Reshaping a nanobody against an Ignisphaera lipoate-protein ligase

The starting design is a 118-residue nanobody that rests its three CDR loops and part of its framework on a mostly helical face of lipoate-protein ligase from Ignisphaera. All structures and binding outcomes here are computational estimates, and none has been measured.

Target sequence: MAIQLERTIRARGGKTVTIYMKISNCRILDIAITGDFFSYPEDAIERLERALALCASIACIELAIDTISRSAHLLGVEWEELKQYLVDMFRLGCQ

Starting nanobody: QVQLVESGGGLVQPGGSLRLSCVDSRSVSRLYIKNWYRQAPGKERELVAALFNADLPEYADSVKGRFTISRDNAKNTVYLQMRDLKPEDTAVYYCNLQDKGYSGPTPWGQGTQVTVSS

Numbering runs sequentially along each chain, with no antibody scheme. In CDR1, R30 and L31 lie against target L54, and I33 against target L63. In CDR2, F52 covers target A51, L63, A64 and T67, while D55 and E58 form salt bridges with target R50 and R47, respectively. In CDR3, the backbone of K100 hydrogen-bonds to a target loop at A56 and S57. Each round alters the working design, meaning the best one so far.

Round 1 examines F to Q at position 52, K to M at position 100 and G to M at position 101. F52 covers the helical face, and the other two hold the target loop. Predicted binding is greatly diminished, and no reliable pose emerges. Disturbing both regions may be responsible, but the effects cannot be separated.

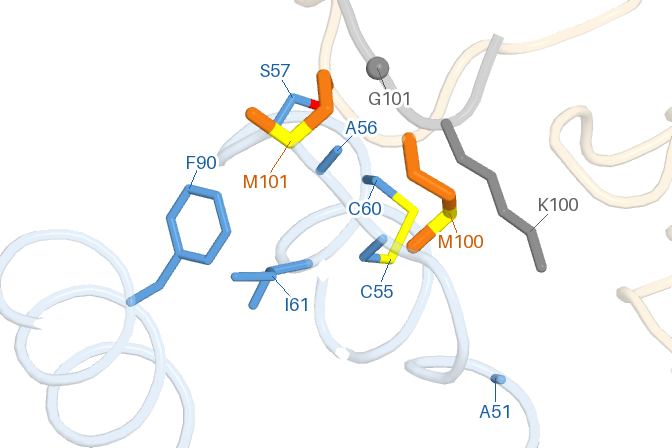
Methionines 100 and 101 are overlaid on the earlier pose near target A56, S57 and C60, with old side chains gray, new ones orange and target residues blue. Dashes in these pictures mark polar contacts in a single prediction; the description keeps to bonds found in a majority of the models.

Round 2 makes Y to S at position 102 and T to S at position 106. Y102 grazes target N25, C26 and A56, while T106 has no lasting contact. The variant is predicted to bind more tightly and becomes the working design. The S102 backbone hydrogen-bonds to target S57, so a smaller residue may help the loops meet, though neither substitution is tested alone.

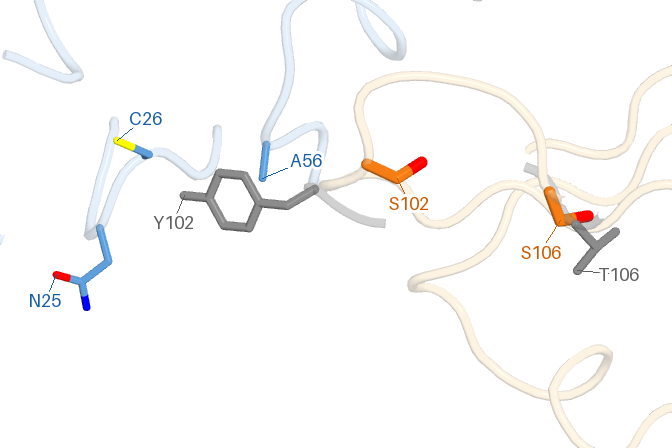
Serines 102 and 106 are shown with target N25, C26 and A56.

Round 3 combines L to D at position 31, F to L at position 52, D to R at position 55 and S to G at position 102. On the target, the old residues meet L54, the patch around A64, R50 (faintly) and S57, respectively. Predicted affinity declines steeply. The variant cannot be placed with confidence, so no contacts identify the cause.

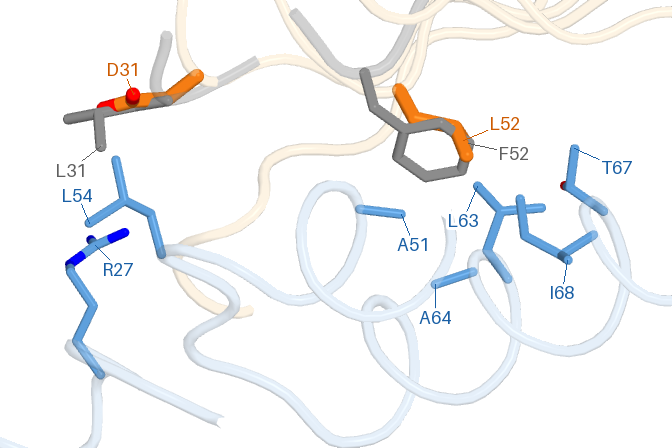
Leucine 52 and aspartate 31 appear with target A51, L54, L63 and T67.

Round 4 examines G to Y at position 101, where glycine brushes target A56 and S57. Modelled binding is much diminished, with no dependable pose. An aromatic ring is probably too bulky this close to the target loop.

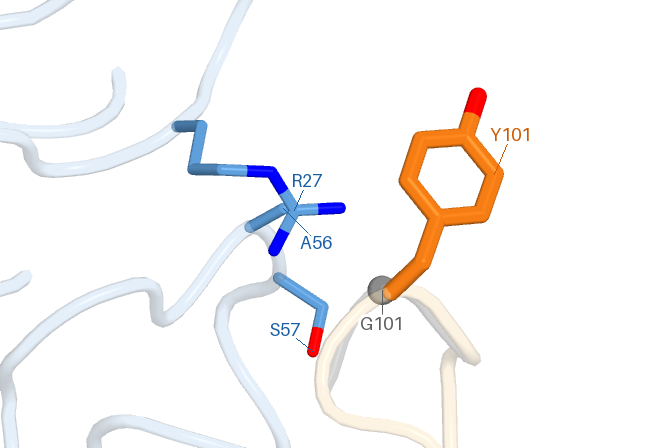
Tyrosine 101 is shown with target R27, A56 and S57.

Round 5 makes G to S at position 101, replacing the same lightly touching glycine. This variant is expected to bind more tightly and is kept. S101 only skims target R27, A56 and S57, so contacts explain little. Serine may restrain the flexible backbone while remaining small enough to fit.

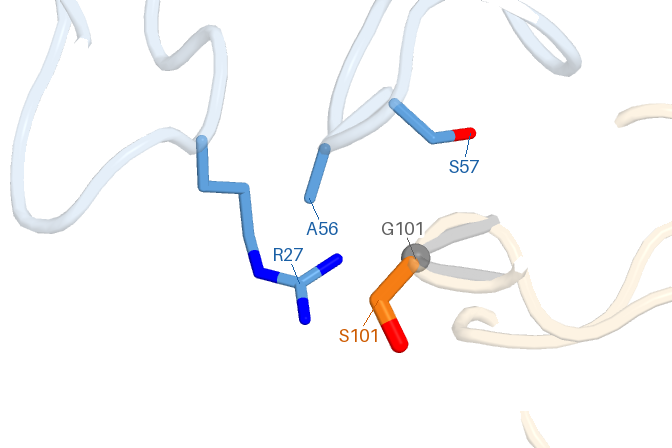
Serine 101 is shown with target R27, A56 and S57.

Round 6 pairs I to R at position 33 with S to G at position 102. I33 leans on target L63, and the S102 backbone bonds to target S57. Computed affinity falls far below that of the working design, and the pose is uncertain. A charge beside leucine, a looser CDR3 or both could be responsible.

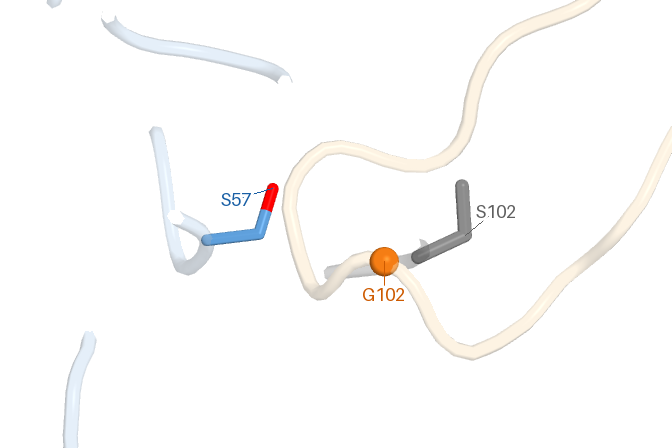
Glycine 102 is overlaid on the earlier pose beside target S57.

Round 7 examines L to F at position 56, D to S at position 99 and S to D at position 103. L56 touches target R50 and A51, D99 has no steady partner, and S103 grazes target A59. Predicted binding is sharply diminished. Yet F56 adds target R47, and D103 bonds to the backbone of target I58 and A59. Binder F52 loses target L63, but the contacts do not explain so large a drop.

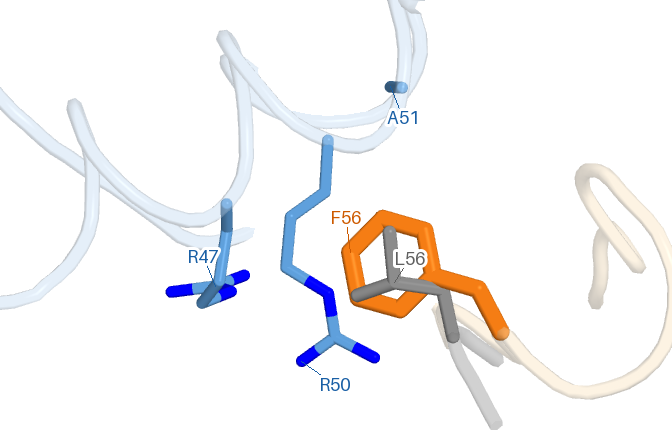
Phenylalanine 56 appears with target R47, R50 and A51.

Round 8 makes L to I at position 31, Y to H at position 59, K to I at position 100 and S to R at position 103. L31 and K100 touch target L54, K100 also holds the target loop, S103 brushes target A59, and Y59 has no regular contact. The variant is predicted to bind far less tightly and finds no convincing pose. Branched isoleucine might distort the backbone pairing at position 100, though any of the four could contribute.

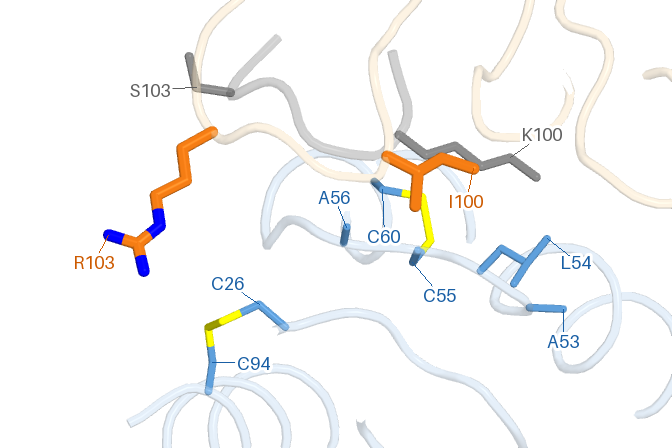
Isoleucine 100 and arginine 103 are shown with target A53, L54, A56 and C60.

Round 9 tries Q to L at position 98, where glutamine lightly meets target A59 and L63. Predicted affinity declines. Leucine does settle against target L63, but that contact may not repay the loss of a polar group that suits this part of CDR3.

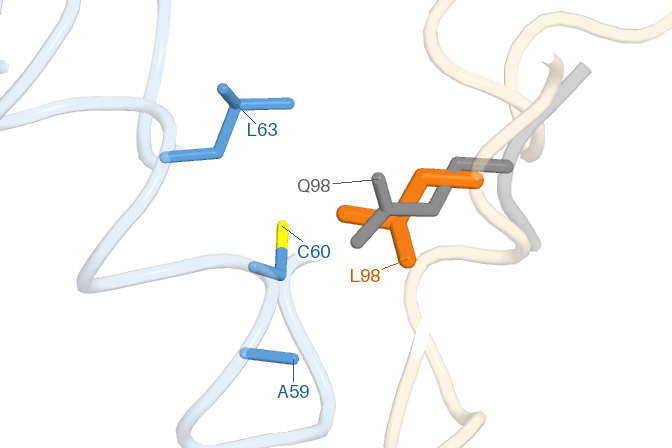
Leucine 98 appears with target A59, C60 and L63.

Round 10 examines P to S at position 57, which lacks a steady contact, and S to D at position 103, which grazes target A59. Computed binding is essentially unaffected, and the working design stands. D103 again bonds to the backbone of target I58 and A59 while binder F52 loses target L63, so gain and loss may cancel.

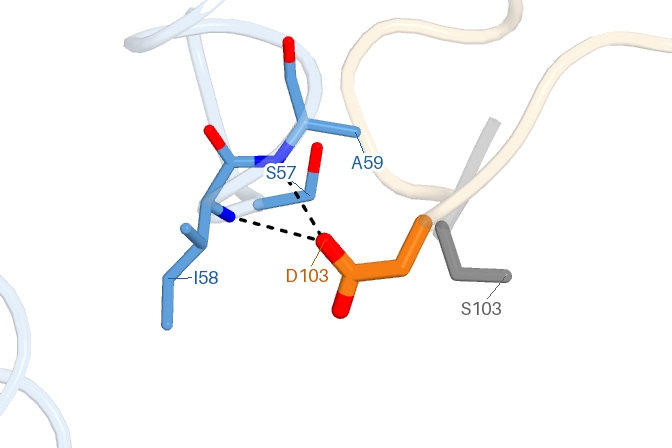
Aspartate 103 is shown with target S57, I58 and A59.

Round 11 makes V to I at position 28, N to S at position 53 and L to F at position 56. V28 has no stable contact, N53 brushes target R50, and L56 rests on target R50 and A51. The variant is predicted to bind more tightly and is carried forward. F56 lies against target R50, binder D61 reaches target S71, and neither I28 nor S53 holds a contact. Aromatic rings pair well with arginine, but F56 was also in the unsuccessful round 7, so any benefit seems to depend on context.

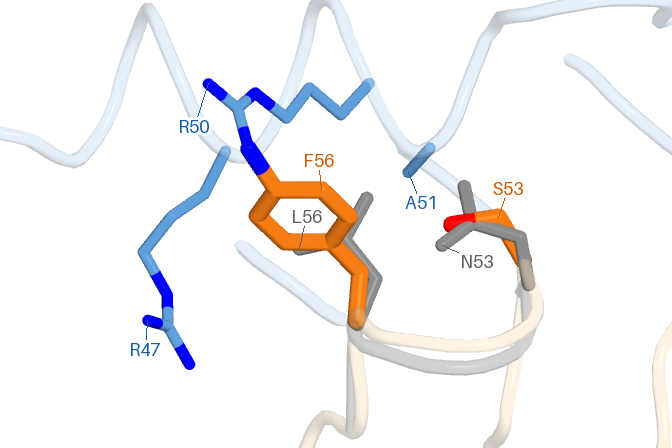
Phenylalanine 56 and serine 53 appear with target R47, R50 and A51.

Round 12 combines K to P at position 34, D to S at position 99, S to D at position 103 and G to E at position 104. The first two old residues lack steady contacts, and the others skim target A59. Predicted affinity improves, and all four are kept. D103 bonds to the backbone of target I58 and A59, at the start of a helix, where exposed amides welcome a negative charge. Binder N35 and L47 gain target L63, and E46 forms a salt bridge with target R70, while R30 and K100 release target L54. Since D103 brought no gain in earlier combinations, this wider shift may be what matters.

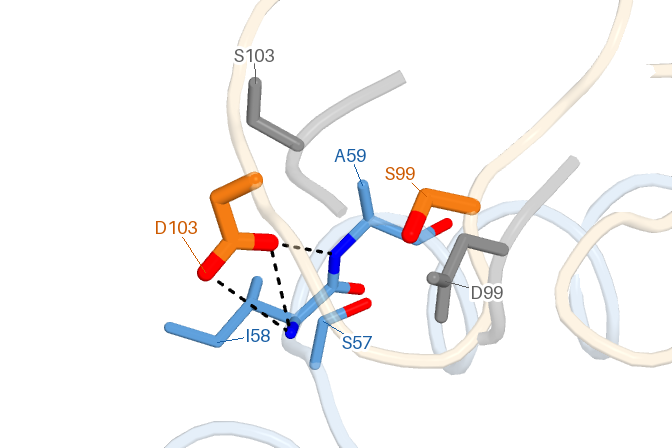
Aspartate 103 and serine 99 are shown with target S57, I58 and A59.

Round 13 examines S to Y at position 53, where serine now just reaches target R50. Modelled binding is greatly diminished. Tyrosine meets target L54, but the salt bridge from binder D55 to target R50 disappears, suggesting that the ring crowds out a more useful interaction.

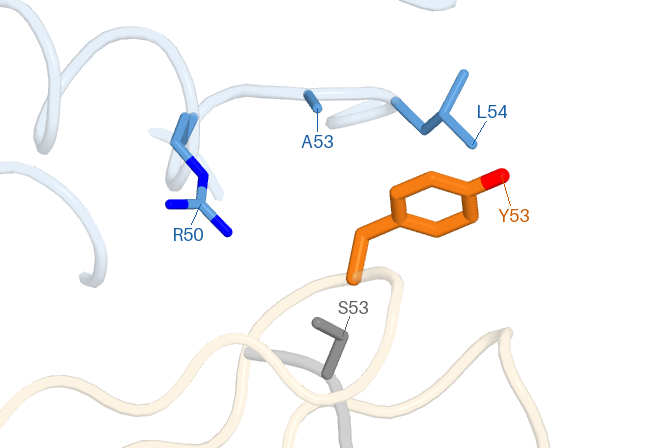
Tyrosine 53 appears with target R50, A53 and L54.

Round 14 makes A to Y at position 50 and D to N at position 103. A50 brushes target T67, and D103 caps the target helix. The variant is expected to bind far less tightly. Y50 contacts target L63 as binder I33 and N35 lose it, the E46 salt bridge breaks, and N103 lacks the bond to target I58. Crowding and a weaker cap are both plausible causes.

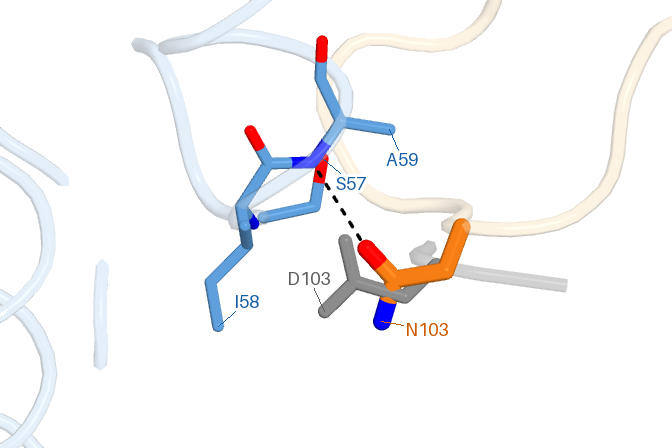
Asparagine 103 is shown with target S57, I58 and A59.

Round 15 brings D to N at position 55, Y to R at position 59 and S to V at position 101. D55 pairs with target R50, Y59 grazes target S71, and S101 skims the target loop. Computed affinity declines. V101 rests on target A56 and R59 stays marginal, while neutral N55 gives up the salt bridge, a likely part of the cost.

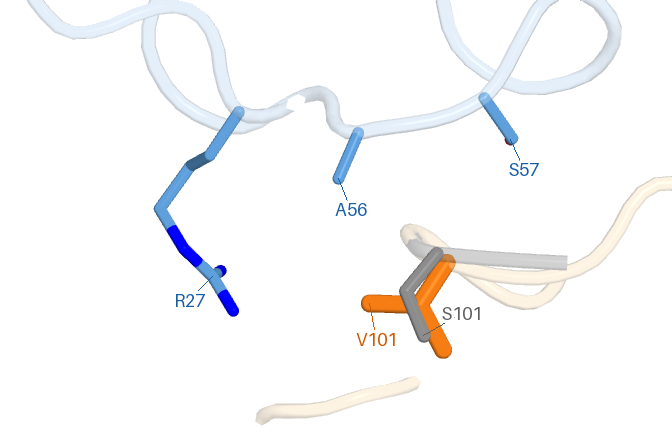
Valine 101 appears with target R27, A56 and S57.

Round 16 examines I to L at position 33, N to K at position 35, E to D at position 58 and S to D at position 101. I33 and N35 touch target L63, E58 meets target R47, T67 and I68, and S101 brushes the target loop. Predicted binding is strongly diminished. The main contacts survive, D58 adds a hydrogen bond to target S71, and D101 forms a salt bridge with target R27, leaving the loss unexplained.

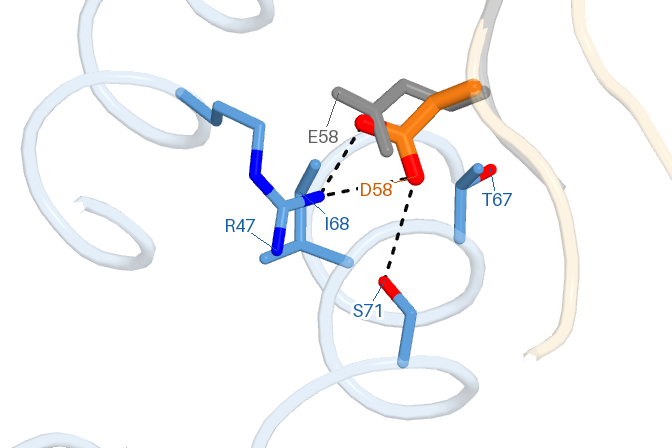
Aspartate 58 is shown with target R47, T67, I68 and S71.

Round 17 makes N to S at position 35, F to I at position 52, D to I at position 55 and F to P at position 56. N35 touches target L63, F52 covers the helical face, and D55 and F56 engage target R50. The variant is predicted to bind much less tightly. I52 still packs, but S35 loses contact and I55 and P56 hardly reach target R50. Losing the salt bridges to target R50 and R70 probably contributes.

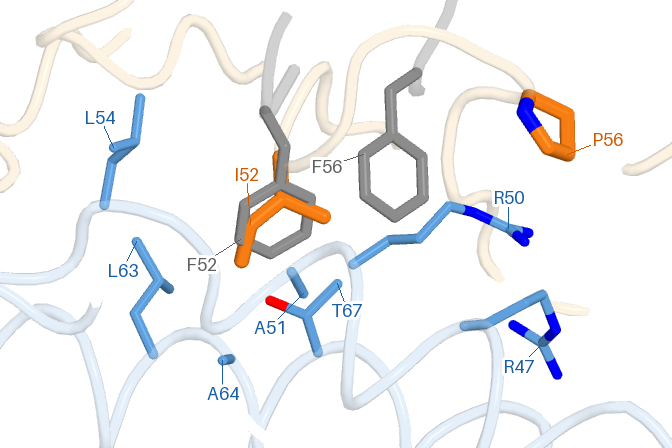
Isoleucine 52 and proline 56 appear with target R50, A51, L63 and T67.

Round 18 pairs Y to I at position 59 with S to G at position 102. Y59 grazes target S71, and S102 grazes target S57 and A59. Predicted affinity drops steeply. The new residues also touch only lightly, but binder D103 loses its bond to target I58. Glycine may loosen CDR3, though it is never tested alone here.

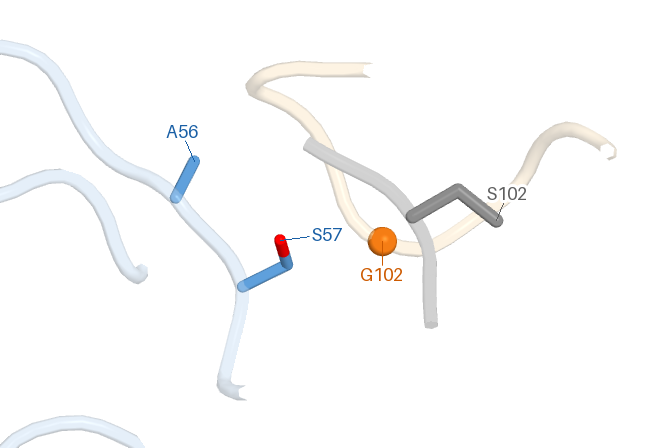
Glycine 102 is shown with target A56 and S57.

The best design is therefore that of round 12, which also carries the substitutions of rounds 2, 5 and 11. It has a confidently modelled interface and is predicted to bind far better than the start.

Final nanobody: QVQLVESGGGLVQPGGSLRLSCVDSRSISRLYIPNWYRQAPGKERELVAALFSADFPEYADSVKGRFTISRDNAKNTVYLQMRDLKPEDTAVYYCNLQSKSSDEPSPWGQGTQVTVSS

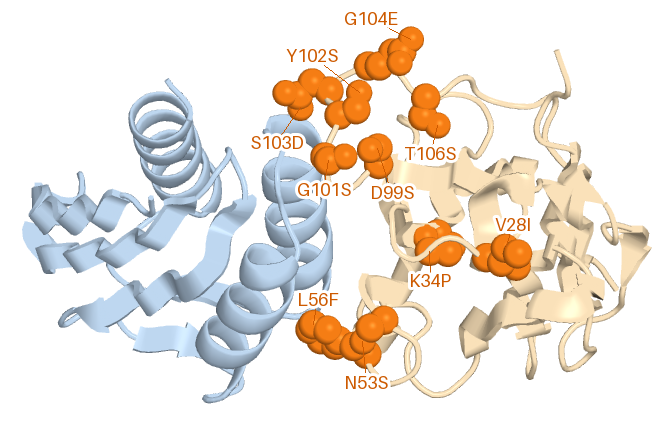
The final complex shows the target in pale blue and the binder in pale orange, with side chains that differ from the start as orange spheres.

The predictions favor a binder that covers the target's nonpolar patch and meets the surrounding arginines with acids. Binder I33, N35, L47 and Q98 surround target L63, while aromatic F52 covers target A51, L54, A64 and T67. Binder E46, D55 and E58 pair with target R70, R50 and R47, and F56 lies against the last two. In CDR3, the favored arrangement has the K100 backbone paired with the target loop, small serines at 101 and 102, and aspartate at 103 capping the helix.

Single substitutions argue against bulky rings at binder positions 53 and 101 and leucine at 98. Combined ones suggest, less firmly, avoiding glycine at 102, replacement of F52 and loss of the acid at 55 or 103. Across these predictions, an added contact is a poor guide to improvement, especially when it displaces an existing one.